# Minibinder mutations against a Bro-N domain-containing protein

The target is a Bro-N domain-containing protein from Eubacteriales.

Target sequence: MSELQVFTNPEFGQVRTVTIEEEPWFVGKDVAVALGYESPRAAVSKKVDPEDKGVSEMETPSGKQQMTIINESGLYALIFGSKLESAKRFKHWVTHDVLPAIRKTGSYSIIPKARALTTDDYMKAAQLAATCRNERLPYVLGFLEQAGFNIPEVTATPPALDGPVDCTEIQRLMDERGISVTELSKLTNICKASLSYYKRGIYKPNRERYRIIIDALT

Starting binder: SAARQRRYAVYILRRALTPENAYERVREFLDVIDRNRLPPEARREIAEGAEDAVRGLSAEALRAVERFQ

All structures and binding effects here are model predictions, not experimental findings.

## Where helices 1 and 2 meet the target

The first variant, A16K with R55I, underperforms the starting design in silico. Binder Ala16, on helix 1, rests against target Tyr122 and Met123, while binder Arg55 lies in a loop without lasting target contact. The variant cannot be placed reliably, perhaps because lysine is too long for alanine's niche. The starting design remains the incumbent, the best so far.

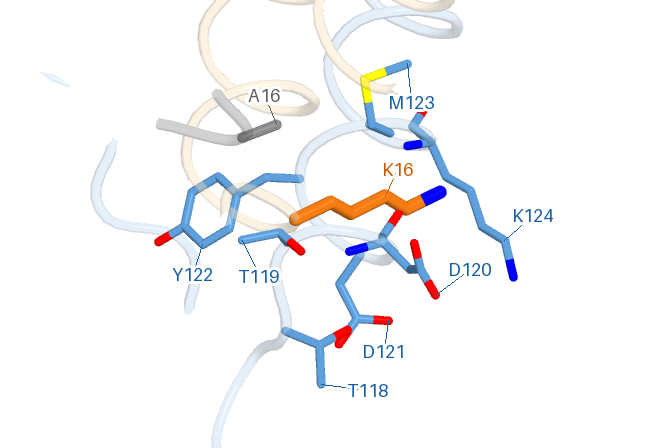
A16K overlaid on the earlier pose near target Thr119, Tyr122 and Met123, with the old side chain gray, the new one orange and target residues blue. Dashes in these pictures mark polar contacts in a single prediction; the text follows the consensus of the predictions, so the two can differ.

A16I with R55V scores below the incumbent, again without a dependable pose. Isoleucine is hydrophobic, but its branching may crowd target Tyr122 and Met123. Both variants also remove binder Arg55, so they cannot separate the two positions.

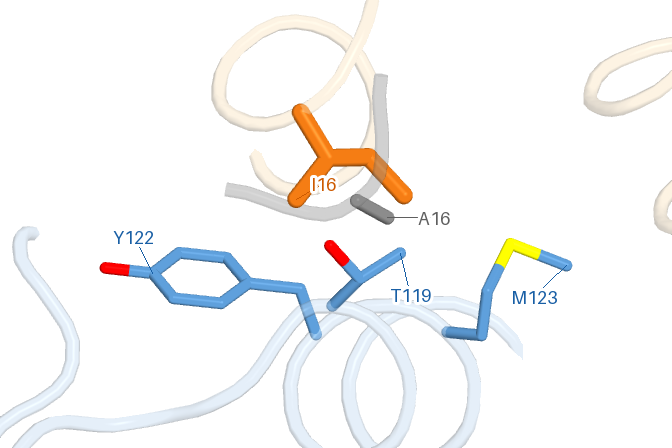
A16I beside target Thr119, Tyr122 and Met123.

E28D, on helix 2, is predicted to be neutral and is not kept. The shorter aspartate gives up glutamate's contact with target Met123, and binder Arg25 loses a hydrogen bond to the backbone of target Thr119. Neither contact seems essential.

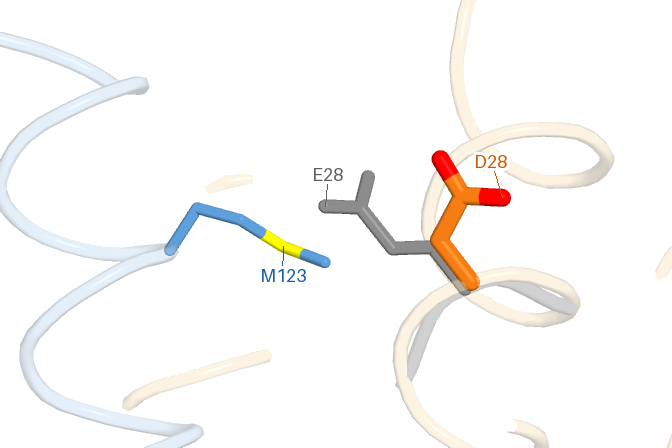
E28D next to target Met123.

S1E with E51Q scores level with the incumbent, which stays. The binder's first residue only grazes target Asn134 as either serine or glutamate, and position 51 on helix 3 makes no persistent contact in either form. These charge changes have little to act on.

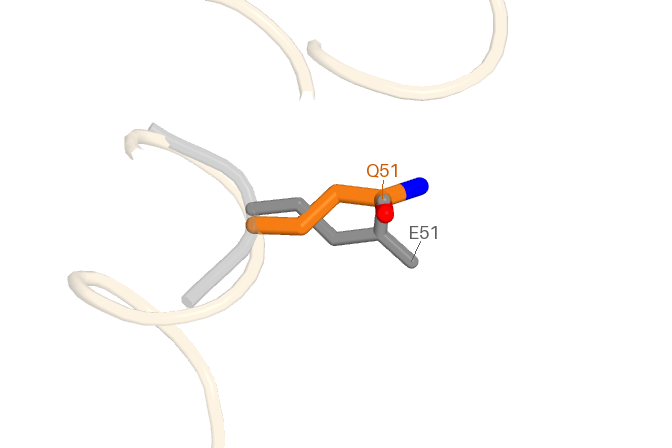
E51Q, with no target residue near enough to draw.

R25D is predicted to destabilize the complex. On helix 2, binder Arg25 hydrogen-bonds to target Thr119, lies against Met123 and forms a salt bridge with Asp120. The variant's pose is uncertain, but aspartate would plausibly face a like charge at Asp120 and offer Met123 little nonpolar surface.

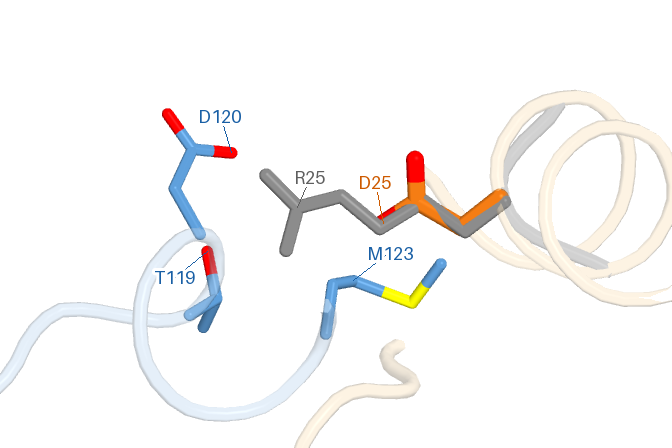
R25D overlaid on the earlier pose by target Thr119, Asp120 and Met123.

## Helix 3 and the neighboring contacts

A42Q with D52L, both on helix 3, outperforms the starting design in silico and becomes the incumbent. Where alanine made no steady contact, binder Gln42 reaches the backbone of target Ala130 and Cys132 with hydrogen bonds. Leu52 only brushes target Leu161, but it removes an aspartate that sat near the like-charged target Glu208. The pose shifts, and binder Ser1 and Gln5 gain hydrogen bonds to target Asn134. New polar contacts and relieved repulsion could both contribute.

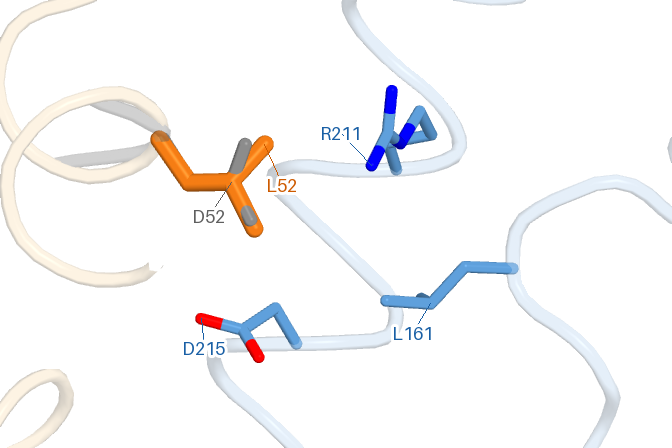
D52L near target Leu161, Arg211 and Asp215.

A16Y with V32L scores far below the new incumbent and yields no trustworthy pose. Both mutations enlarge side chains that already touch the target: binder Ala16 at Tyr122 and Met123, and Val32, on helix 2, at Gln127. Overcrowding at either site is a reasonable guess.

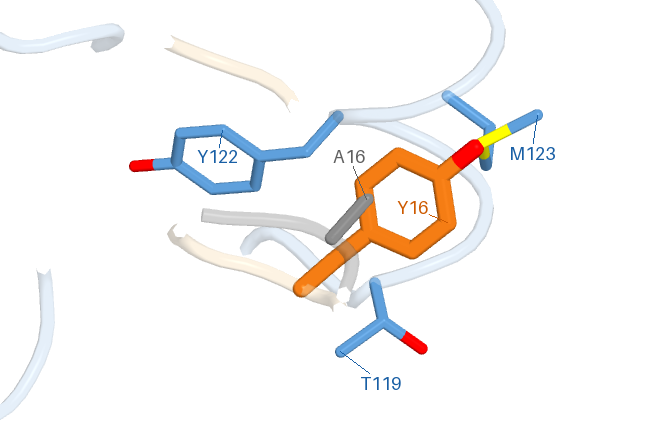
A16Y overlaid on the earlier pose by target Thr119, Tyr122 and Met123.

A16I with Q42M is predicted to bind more weakly. Binder Ile16 touches target Thr119 and Tyr122 but no longer Met123. Met42 cannot reproduce the amide's hydrogen bonds and merely skims target Asn134. As the pose moves, binder Gln5 loses its bonds to the backbone of target Ala129 and Cys132, while Arg6 gains bonds to Ala129 and Ala130. Either mutation could be responsible.

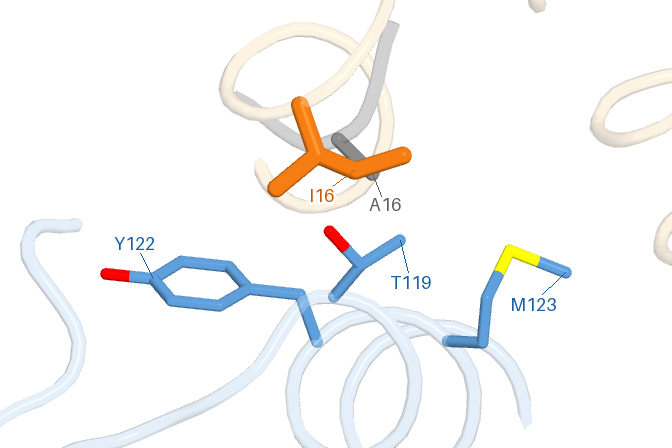
A16I among target Thr119, Tyr122 and Met123.

R15P, on helix 1, is predicted to be deleterious. Binder Arg15 hydrogen-bonds to target Tyr122 and touches both it and Leu187, whereas proline keeps only the packing against Tyr122. Proline also lacks the backbone NH a helix needs, which may explain why the pose shifts and binder Gln5 loses its bonds to target Ala129 and Cys132.

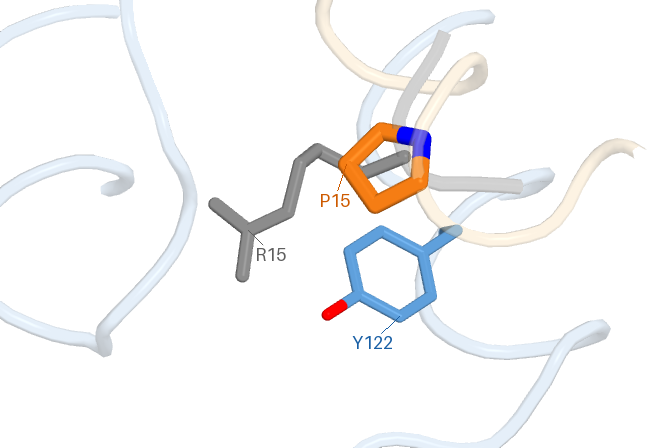
R15P beside target Tyr122.

L38Q with I46T underperforms by a wide margin in silico. Binder Leu38, in the loop before helix 3, covers target Thr131, and Ile46, within that helix, meets Ala130. No reliable pose emerges. Making both side chains polar probably weakens this hydrophobic patch, and perhaps the binder's own core.

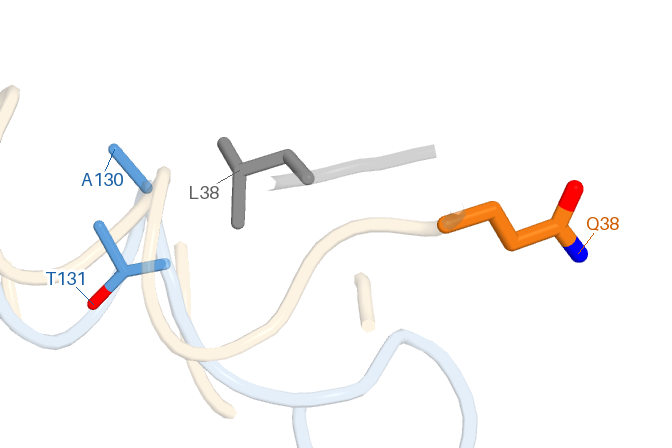
L38Q overlaid on the earlier pose near target Ala130 and Thr131.

## The binding face of helix 1 and its flanks

R7Y with R25L is predicted to bind more tightly, and both mutations are carried forward. On helix 1, binder Arg7 touched target Pro158; the tyrosine ring instead lies against Pro152, Val154, Leu217 and Thr218, and the residue hydrogen-bonds to Arg177. Leu25 gives up arginine's bonds to target Thr119 and Asp120 but keeps a nonpolar contact with Met123. Binder Arg6 also gains a salt bridge to target Asp215. The credit cannot be divided, but the salt bridge at position 25 appears dispensable, so the earlier aspartate may have suffered more from its own charge.

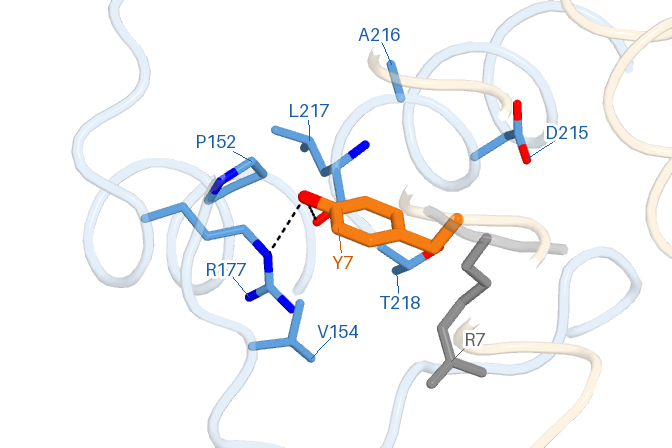
R7Y among target Pro152, Val154, Arg177, Leu217 and Thr218.

A16Q alone is predicted to be strongly deleterious. Binder Gln16 gains a hydrogen bond to target Thr119 and touches Tyr122, but leaves Met123. Binder Glu28 ends up near the like-charged target Asp120, and Arg14 loses a salt bridge to Asp215. This isolates position 16 and suggests that a new hydrogen bond cannot make up for losing alanine's close fit.

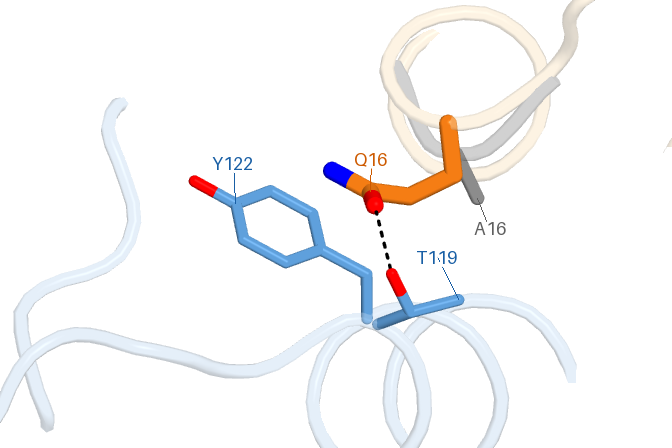
A16Q next to target Thr119 and Tyr122.

I12F, on helix 1, scores above the incumbent and replaces it. Binder Ile12 occupied a hydrophobic pocket lined by target Tyr122, Ala125, Ala126 and Ile151. Phenylalanine retains these contacts and also reaches Ala129, Leu144 and Phe149, so the ring probably fills space that isoleucine left empty. Binder Tyr11 gains a hydrogen bond to the backbone of target Asn150, while Tyr7 loses its contacts with Arg177 and Leu217.

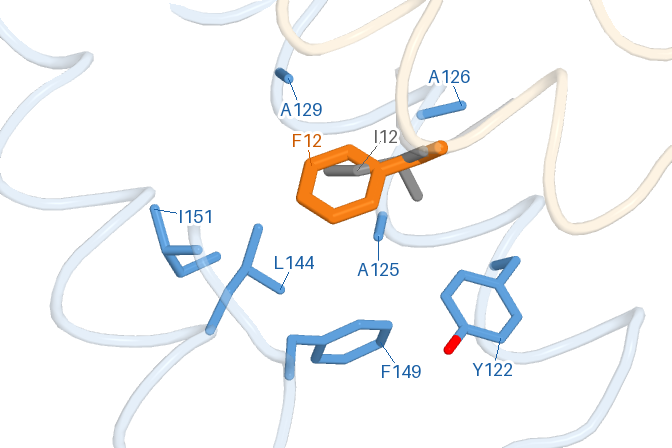
I12F amid target Tyr122, Ala125, Ala126, Ala129, Leu144, Phe149 and Ile151.

A16P with E45P is predicted to destabilize the complex severely, and its pose is unresolved. The mutations remove binder Ala16 from target Tyr122 and Met123, and take away the salt bridge from Glu45 to target Lys199. Putting proline into both helix 1 and helix 3 may also distort the binder itself.

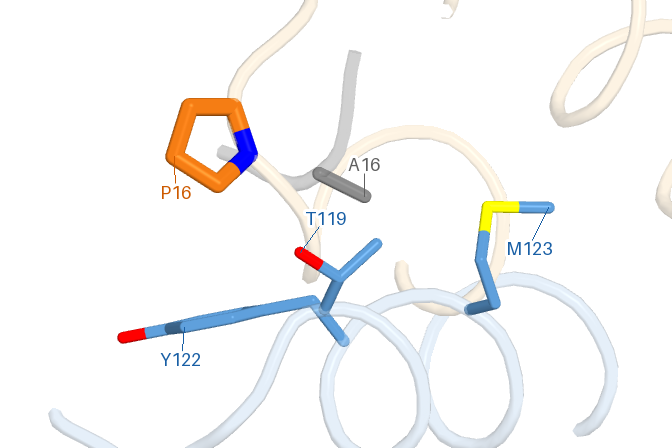
A16P overlaid on the earlier pose by target Thr119, Tyr122 and Met123.

Y7T scores on a par with the incumbent, so tyrosine stays. Binder Tyr7 now lies against target Val154 and Asp175. In a shifted pose, threonine keeps Val154, touches Pro158 and hydrogen-bonds to the backbone of Ala156. This position apparently has alternative partners and does not require a ring.

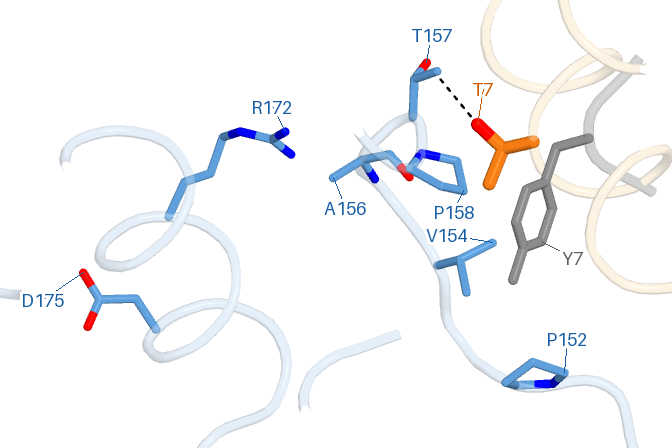
Y7T near target Val154, Ala156, Pro158 and Asp175.

Q5L with F12I is predicted to bind far more weakly. Near the start of helix 1, binder Leu5 packs against target Leu137, Pro138 and Leu141 but cannot make glutamine's hydrogen bonds to the backbone of Ala129 and Cys132. Ile12 withdraws from target Ala129, Leu144 and Phe149, and the pose shifts. The reversion undoes a predicted gain, and losing the glutamine probably adds to the cost, though Q5L is not tested alone.

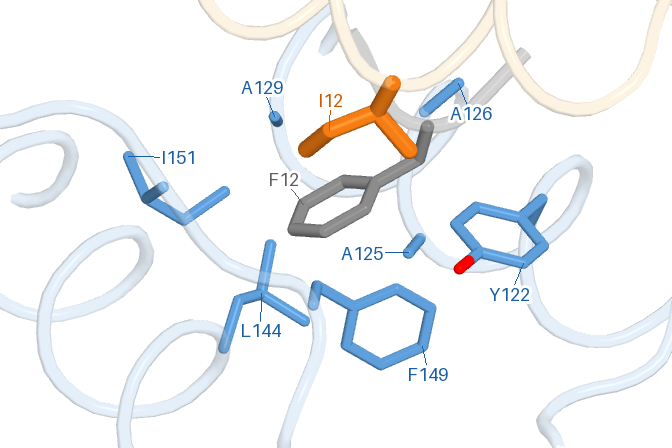
F12I surrounded by target Tyr122, Ala126, Ala129, Leu144, Phe149 and Ile151.

## What the target wants from a binder

The best design carries R7Y, I12F, R25L, A42Q and D52L. It scores far above the starting design, and its interface is predicted with confidence.

Final binder: SAARQRYYAVYFLRRALTPENAYELVREFLDVIDRNRLPPEQRREIAEGAELAVRGLSAEALRAVERFQ

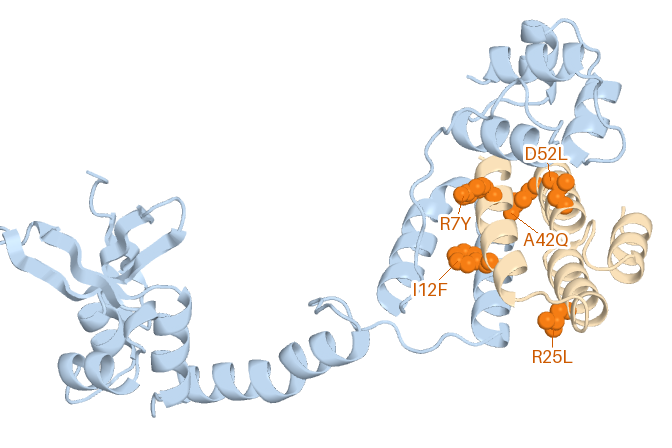
The final complex, with the target pale blue, the binder pale orange and the side chains that differ from the start as orange spheres.

The predictions favor a hydrophobic face matched in size to the target helix spanning Tyr122 to Thr131. The clearest preferences are phenylalanine at binder position 12, filling the pocket toward target Leu144 and Phe149, and a small alanine at 16, against Tyr122 and Met123. Binder Tyr8, Leu13, Leu25, Phe29, Val32, Leu38 and Ile46 extend the packing, though none is tested alone in a way that establishes its contribution.

Around that face, the models favor glutamines at binder positions 5 and 42, bonded to the target backbone at Ala129, Ala130 and Cys132, although this evidence comes from paired mutations. Binder Arg15 is preferred over proline, and Glu45, Glu48 and Glu51 complement target Lys199 and Arg200. Positions 1, 7, 28 and 51 tolerate the substitutions tried.

The predictions argue against larger side chains at binder position 16, prolines within the helices, polar replacements at 38 and 46 together, and acidic residues facing target Asp120 or, less certainly, Glu208.